The target is a KTSC domain-containing protein from Winslowiella, and the sequence shown may be just one domain of it. The binder is an antibody Fv.

Target sequence: MKRRSVNSSKIHTVAYDMENKLLEIEFQQRDIYRYQQVPLTVFHLLMAAESKGQFFAENIRHHYPANRIG

Starting design: VH: EVQLQESGPGLVKPSETLSLTCTVSGFSLTSYYVSWVRQPPGKGLEWLGVMASTGLKAYNSVFKSRLTISKDNSKNQVSLKLSSVTAADTAVYYCARYDSESFVYDYWGQGTLVTVSS VL: DIVLTQSPDSLAVSLGERATINCRASESLIMLDYTLLHWFQQKPGQPPKLLIYRASNRASGIPDRFSGSGSRTDFTLTISSLQAEDVAVYYCHQTYRLPFTFGGGTKVEIK

Co-folded model of the target and the binder:
Amino acid sequence: MKRRSVNSSKIHTVAYDMENKLLEIEFQQRDIYRYQQVPLTVFHLLMAAESKGQFFAENIRHHYPANRIG
Amino acid sequence: EVQLQESGPGLVKPSETLSLTCTVSGFSLTSYYVSWVRQPPGKGLEWLGVMASTGLKAYNSVFKSRLTISKDNSKNQVSLKLSSVTAADTAVYYCARYDSESFVYDYWGQGTLVTVSS
Amino acid sequence: DIVLTQSPDSLAVSLGERATINCRASESLIMLDYTLLHWFQQKPGQPPKLLIYRASNRASGIPDRFSGSGSRTDFTLTISSLQAEDVAVYYCHQTYRLPFTFGGGTKVEIK
């Protein structure tokens, strides 16, 4: 899973595994969360969003099974 | 066969609300995104917004205050409402199916012309 | 907003000759390993038709005379041997960042 920096006040890096539908988000505080069952199209809209932090809070944070991994 | 068909009134008076329906067949709105795109006569294409399979929406910020996109999964319909229209909103309106593999629209409706005129 | 600048605005090419259309993006269109620049063909009175997706992938049913190339910000659509049915307006489109945007179009005609 390849991790990329993003321009966001809340999110530092993002990684996505298309086969397993896994989204990993590293926050600016450096904690890392893995979100399961995230459709490719939701990942696409996160990456396309003007405010990734707001998109995450509204559409991802409480909508998918998640656990901290780092 | 995948099909999308736009329908609605061809003429809308200034200051009123433009309402269009995209009726889809050959696929489920619970599995695919649908976008709205318009084209003023003689001009280029303009993206308006998207209705995701999950119910998530995104709008072009230029139109955000006037634009509402909604869907009815059981009727296979995606609706567009644009309030407070002016002559600048005269265009052919298209709906298009988003394909997640390509990250772009693979099927389009035939389009419907909406004219804003007194 | 991402601006897509197409050149030329119009192009006249002899039957059987090569047509080349350029699209330049105001910023890089790479999302992870995906290049989110696409090409559409539009004939009068018809909806747009997808030709090329993700810069270089030919859509289903598209003849192999159509090809796309480029990366990051500079993209090219090539018609290797222009046919009469290829007379149309061609648009580039990005799905990298909201709002998604189109180029201004390139009109292709037979010389």

The site centres on a helical stretch from L40 to A48, largely nonpolar apart from T41 and H44. On one flank, CDR-L1 reaches K2, R4 and M18; on the other, CDR-H2 meets the helical residues F55 and N59. Binder residues carry H: or L: for the heavy or light chain, target residues have no prefix, and numbering is sequential along each chain.

All structures and binding changes here are computed, and none has been measured in the lab.

## Variant 1

Modelled with the target, the H:Y98L and L:L32S variant looks a far weaker binder than the starting design. H:Y98, in CDR-H3, lies against T41 and H44 and hydrogen bonds to the histidine, whereas leucine makes no stable contact. In CDR-L1, serine hardly reaches R4 and F43, which L:L32 covers. H:Y33 also loses its hydrogen bond to the V42 backbone. The cost cannot be divided between the mutations, and neither is kept.

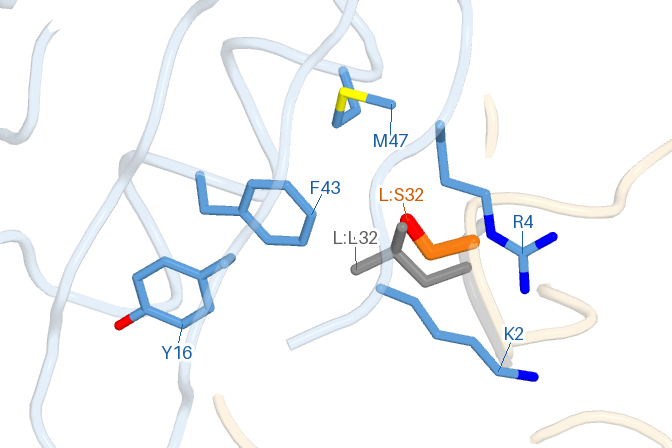
L:L32S near K2, R4, F43 and M47, with the old side chain gray, the new one orange and target residues blue. These views use one predicted model apiece and draw its polar contacts as dashes; the text goes by what most predictions agree on, which may be fewer bonds.

## Variant 2

Together, H:A52G and L:Y34W seem to help predicted binding. Position H:52, in CDR-H2, makes no lasting contact either way. In CDR-L1, tryptophan keeps the tyrosine's contact with M18 and extends to L40, although H:Y33 loses its hydrogen bonds to the T41 and V42 backbone. A broader ring on these nonpolar side chains is a plausible explanation, but the glycine may contribute. Both mutations carry forward.

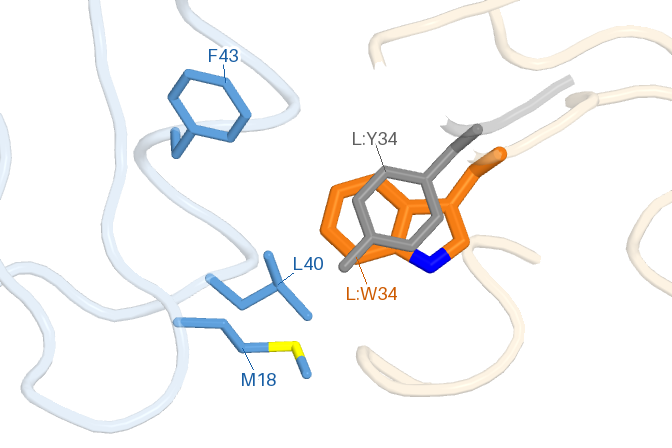
L:Y34W beside M18, L40 and F43.

## Variant 3

Judged against the best design so far, H:K57L with L:T95V confers diminished predicted binding. Neither residue at H:57, in CDR-H2, settles against the target. In CDR-L3, valine retains the backbone hydrogen bond from L:95 to H44 and adds packing there. These contacts do not explain the decline, and both mutations are dropped.

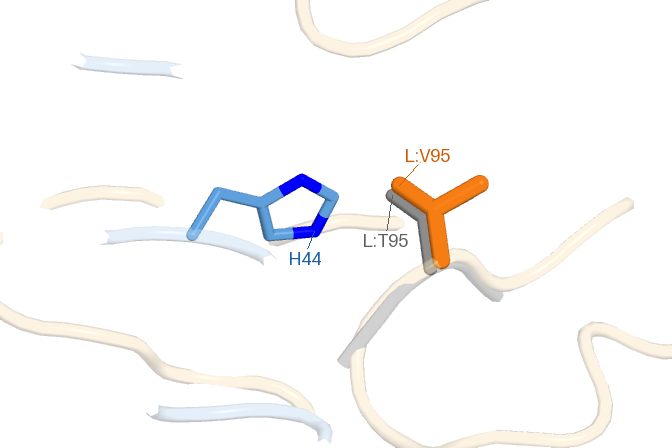
L:T95V next to H44.

## Variant 4

With L:L36Y and L:R97N, the variant is expected to bind much more weakly. L:L36 in CDR-L1 only grazes H44, as L:R97 in CDR-L3 does A48. The mutant cannot be placed on the target with confidence, so its contacts offer no explanation. The pair is discarded.

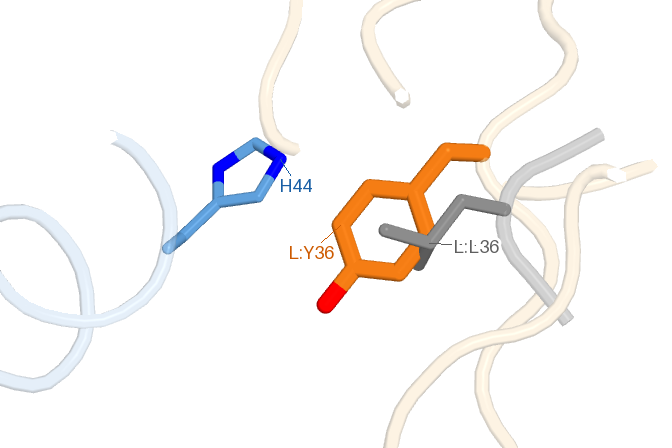
L:L36Y with H44.

## Variant 5

H:S100T and L:I30Y probably leave the binder holding the target far less tightly in the model. In CDR-H3, threonine rests on T41, where serine just brushes L40 and T41. Position L:30, in CDR-L1, has no consistent contact before or after. A bulky tyrosine might disturb that loop, but the contacts show no clear cause. Neither is retained.

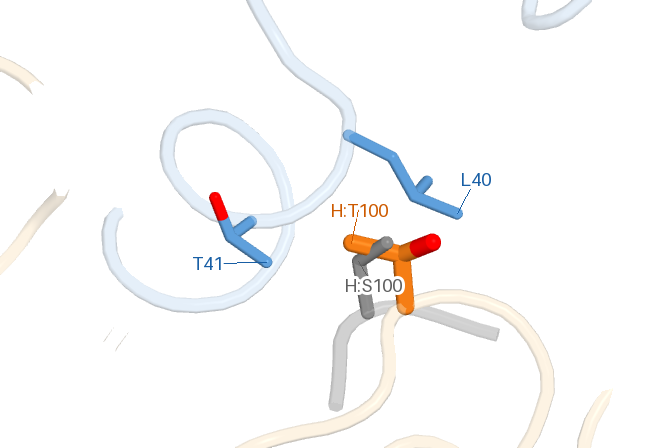
H:S100T beside L40 and T41.

## Variant 6

Once L:T95S and L:R97T are made in CDR-L3, the predicted interaction is badly undermined. The backbone hydrogen bond to H44 survives, and L:97 still skims A48. With the contacts unchanged, any explanation is tentative, though these side chains may support the loop's shape. The best design so far stands.

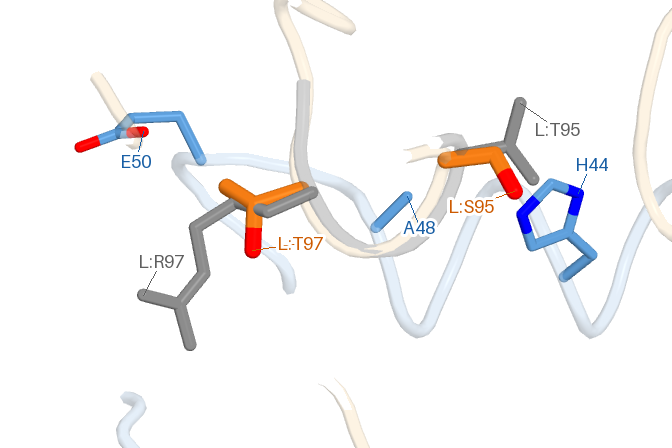
L:T95S and L:R97T near H44, A48 and E50.

## Variant 7

The H:S100Y variant is seemingly a weaker binder when modelled. Tyrosine leans on T41, but H:Y98 loses its own packing there, and L:R97 comes close to the like-charged K52. The ring may simply displace a neighbour. It is not kept, and neither larger residue tried at H:100 has come with a gain.

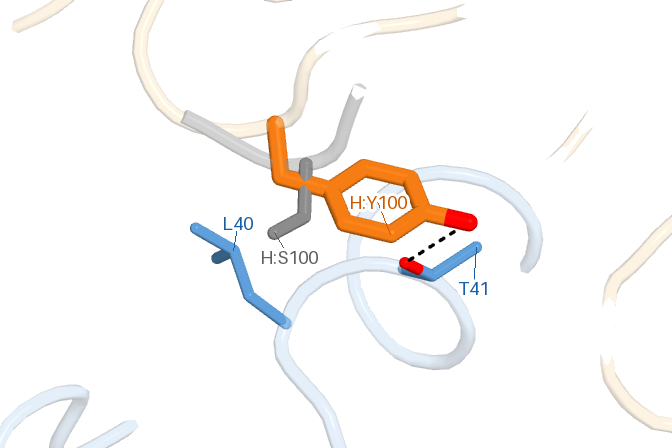
H:S100Y beside L40 and T41.

## Variant 8

The combination of L:R97S and L:F100R seems to hurt predicted binding severely. L:R97 is marginal to A48, but L:F100, also in CDR-L3, covers H44, L45 and A48. No reliable pose emerges for the mutant. Burying a charge on that largely nonpolar patch would be costly, although the serine cannot be cleared. Both are dropped.

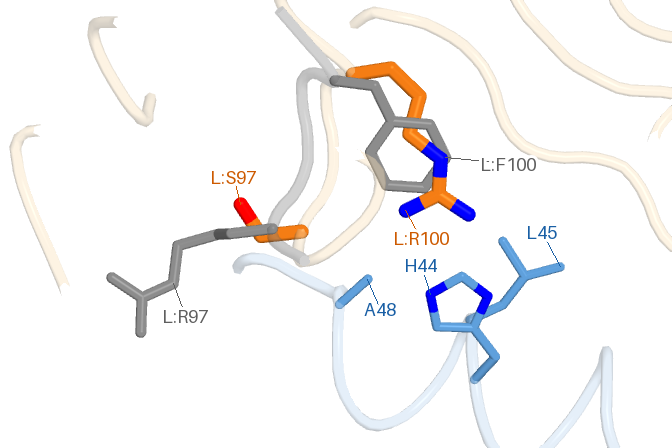
L:F100R and L:R97S near H44, L45 and A48.

## Variant 9

Against the best design so far, L:R97K confers essentially no change in computed binding. Lysine, like arginine, only skims A48. A long, basic side chain may suit this position, since asparagine, threonine and serine all appear in much poorer variants, though each has a partner mutation. Arginine stays.

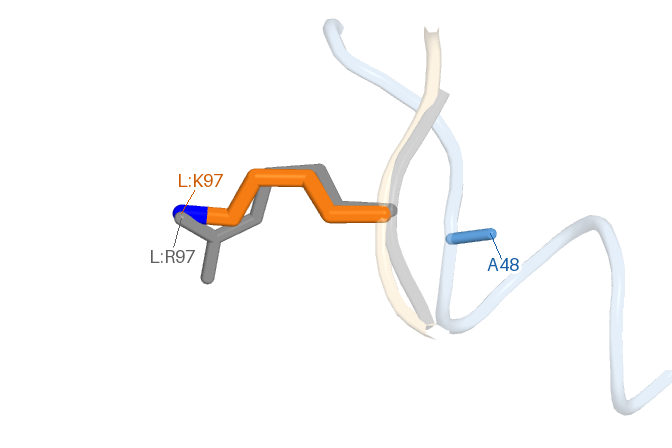
L:R97K next to A48.

## Variant 10

Comparing H:T54K plus L:L32F with the best design so far, the variant is predicted to bind tighter. In CDR-H2, lysine lies against Y64, which threonine scarcely reaches. Leucine at L:32 now engages just F43, while phenylalanine spans R4, F43 and M47. The lysine's long aliphatic stem and the phenylalanine's flat face both plausibly bury more surface, and either could be responsible. Both carry forward.

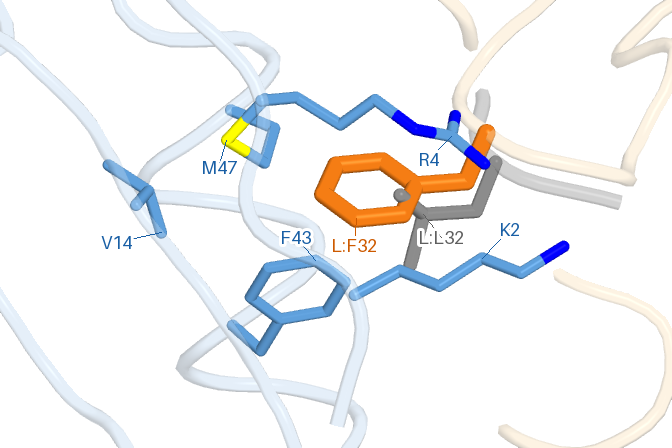
L:L32F among K2, R4, V14, F43 and M47.

## Variant 11

H:K57P with L:Y96I probably leaves modelled binding much weaker. Proline loses the lysine's glancing contact with N59, and neighbouring H:L56 trades L45 and F55 for E58. Position L:96, in CDR-L3, remains at the fringe of M47 and A48. Proline may reshape CDR-H2 and pull the leucine off its nonpolar seat, though it is not tested alone. The pair is discarded.

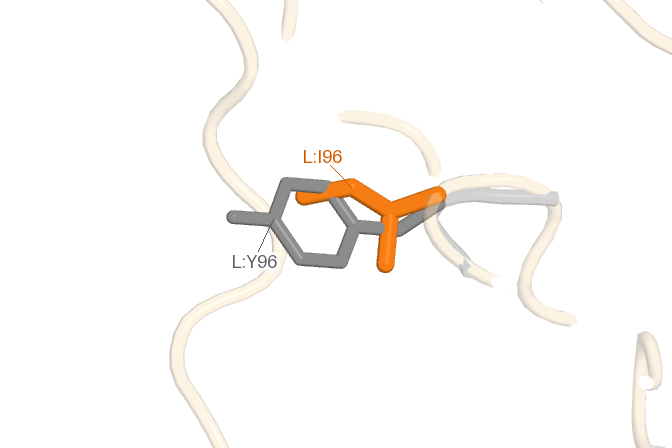
L:Y96I, with no target residue near enough to be drawn.

## Variant 12

Once H:V50I and L:Y96L are made, the predicted interaction is about preserved. Position H:50, in CDR-H2, still brushes L45, and L:96 still brushes M47 and A48. The ring at L:96 thus looks dispensable, which adds to the suspicion of proline in variant 11. Neither mutation is adopted.

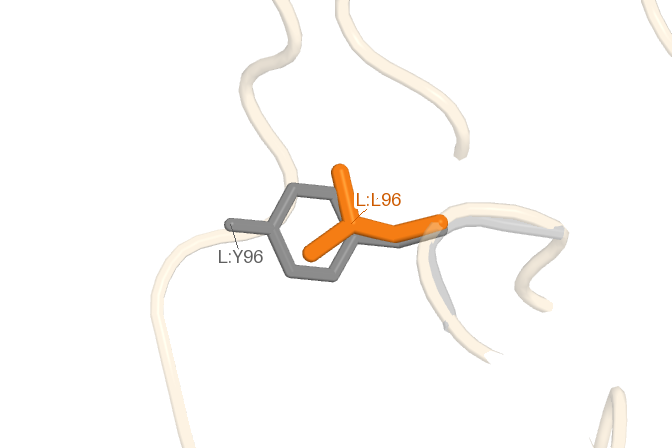
L:Y96L, with no target residue within drawing range.

## Variant 13

In the model, the H:L56A and L:F32L variant appears a much weaker binder. H:L56 sits against V42, L45, F55 and N59, of which alanine keeps only N59. Leucine at L:32 holds R4 and F43 but gives up M47. H:V50 gains packing on L45, apparently too little to offset the nonpolar contact lost on both flanks. Both larger residues stay.

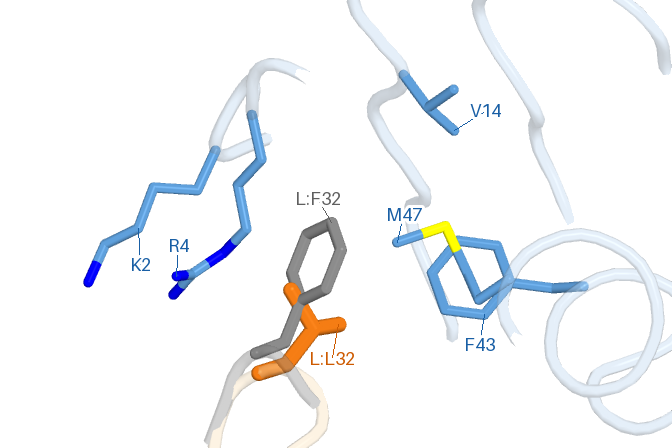
L:F32L among K2, R4, V14, F43 and M47.

## Variant 14

On its own, H:Y98L seems to improve predicted binding. The tyrosine's packing on T41 and H44 and its hydrogen bond to H44 give way to only faint contact. That does not explain a gain, although a smaller residue might let its neighbours settle better. The result points toward L:L32S as the liability in variant 1, with the caveat that the background has since changed. The leucine carries forward.

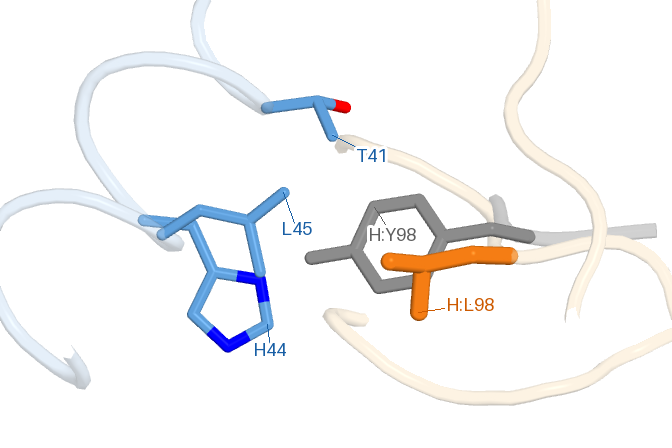
H:Y98L beside T41, H44 and L45.

## Variant 15

Relative to the best design so far, H:Y33D with H:F103Y confers sharply diminished predicted binding. In CDR-H1, aspartate hydrogen bonds to T41 but gives up the ring's packing on T41 and L45. In CDR-H3, tyrosine keeps the phenylalanine's contacts with L40 and H44 and adds a hydrogen bond to H44.

The pose also shifts. L:F32 picks up A15, and L:Y96 and L:L98 engage H44, while H:K54 leaves H63 and Y64, and H:S100 leaves L40. The new contacts apparently cannot repay the lost packing, and neither mutation is kept.

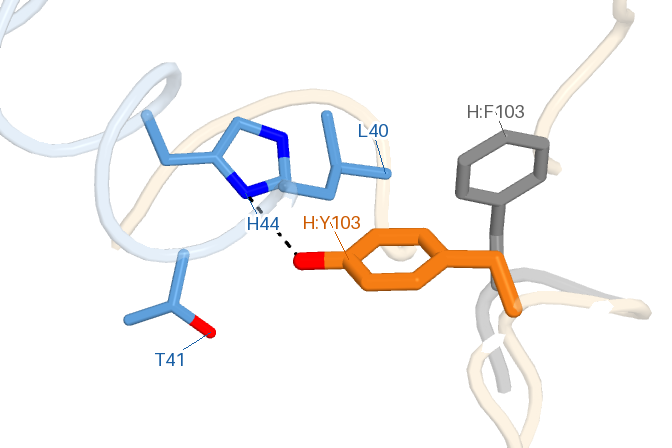
H:F103Y near L40, T41 and H44, with the old binder laid onto the new pose.

## Variant 16

With H:K54S and L:F32L, the variant is expected to bind far more weakly. Serine reaches neither H63 nor Y64, both of which the lysine rests against. Leucine retains R4 and F43 but loses K2 and M47. This fits variant 10 in suggesting that reach matters at one or both positions, again without separating them. Both mutations are dropped.

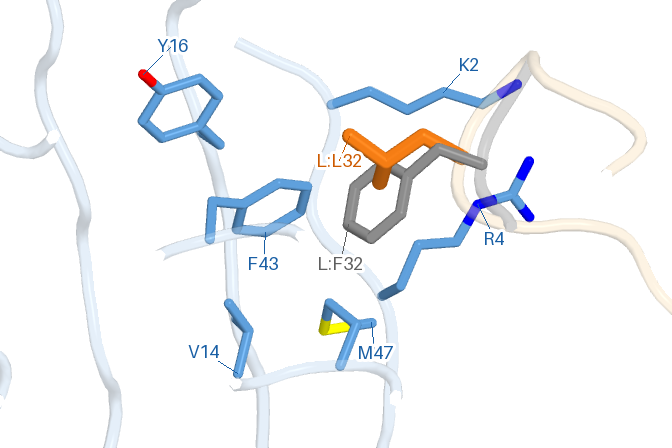
L:F32L near K2, R4, F43 and M47.

## The overall best design

Variant 14 is the best overall, carrying H:A52G, H:T54K, H:Y98L, L:L32F and L:Y34W. It is predicted to bind far better than the starting design, and its interface is modelled with confidence.

Final design: VH: EVQLQESGPGLVKPSETLSLTCTVSGFSLTSYYVSWVRQPPGKGLEWLGVMGSKGLKAYNSVFKSRLTISKDNSKNQVSLKLSSVTAADTAVYYCARLDSESFVYDYWGQGTLVTVSS VL: DIVLTQSPDSLAVSLGERATINCRASESLIMFDWTLLHWFQQKPGQPPKLLIYRASNRASGIPDRFSGSGSRTDFTLTISSLQAEDVAVYYCHQTYRLPFTFGGGTKVEIK

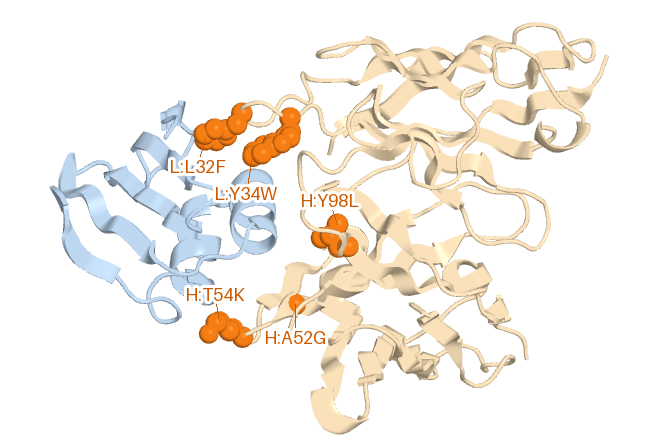
The final complex, with the target pale blue, the binder pale orange and side chains that differ from the start as orange spheres.

## What this target wants

The predictions favor broad nonpolar cover of the L40 to A48 helix. Aromatic rings supply much of it: H:Y33 on T41 and L45, H:F103 on L40 and H44, and L:F100 on H44, L45 and A48. L:M31 adds packing on H44 and M47, while the backbones of L:T95 and L:L98 hydrogen bond to H44 and A48. At H:98, leucine is preferred to tyrosine despite making less contact.

On the flanks, the models favor side chains with reach. L:F32 spreads across K2, R4, F43 and M47, and L:W34 covers M18, beside a salt bridge from L:D33 to K2. Opposite them, H:L56 sits on L45, F55 and N59, and H:K54 extends to H63 and Y64. They also favor a small serine at H:100 and a long basic residue at L:97, while H:50 and L:96 tolerate the aliphatic replacements in variant 12.

The predictions argue against shrinking L:32, H:54 or H:56, putting charge in place of the rings at H:33 or L:100, and introducing proline at H:57, though these warnings all rest on paired mutations. An added hydrogen bond or contact is no assurance of better predicted binding, especially when existing packing is lost with it.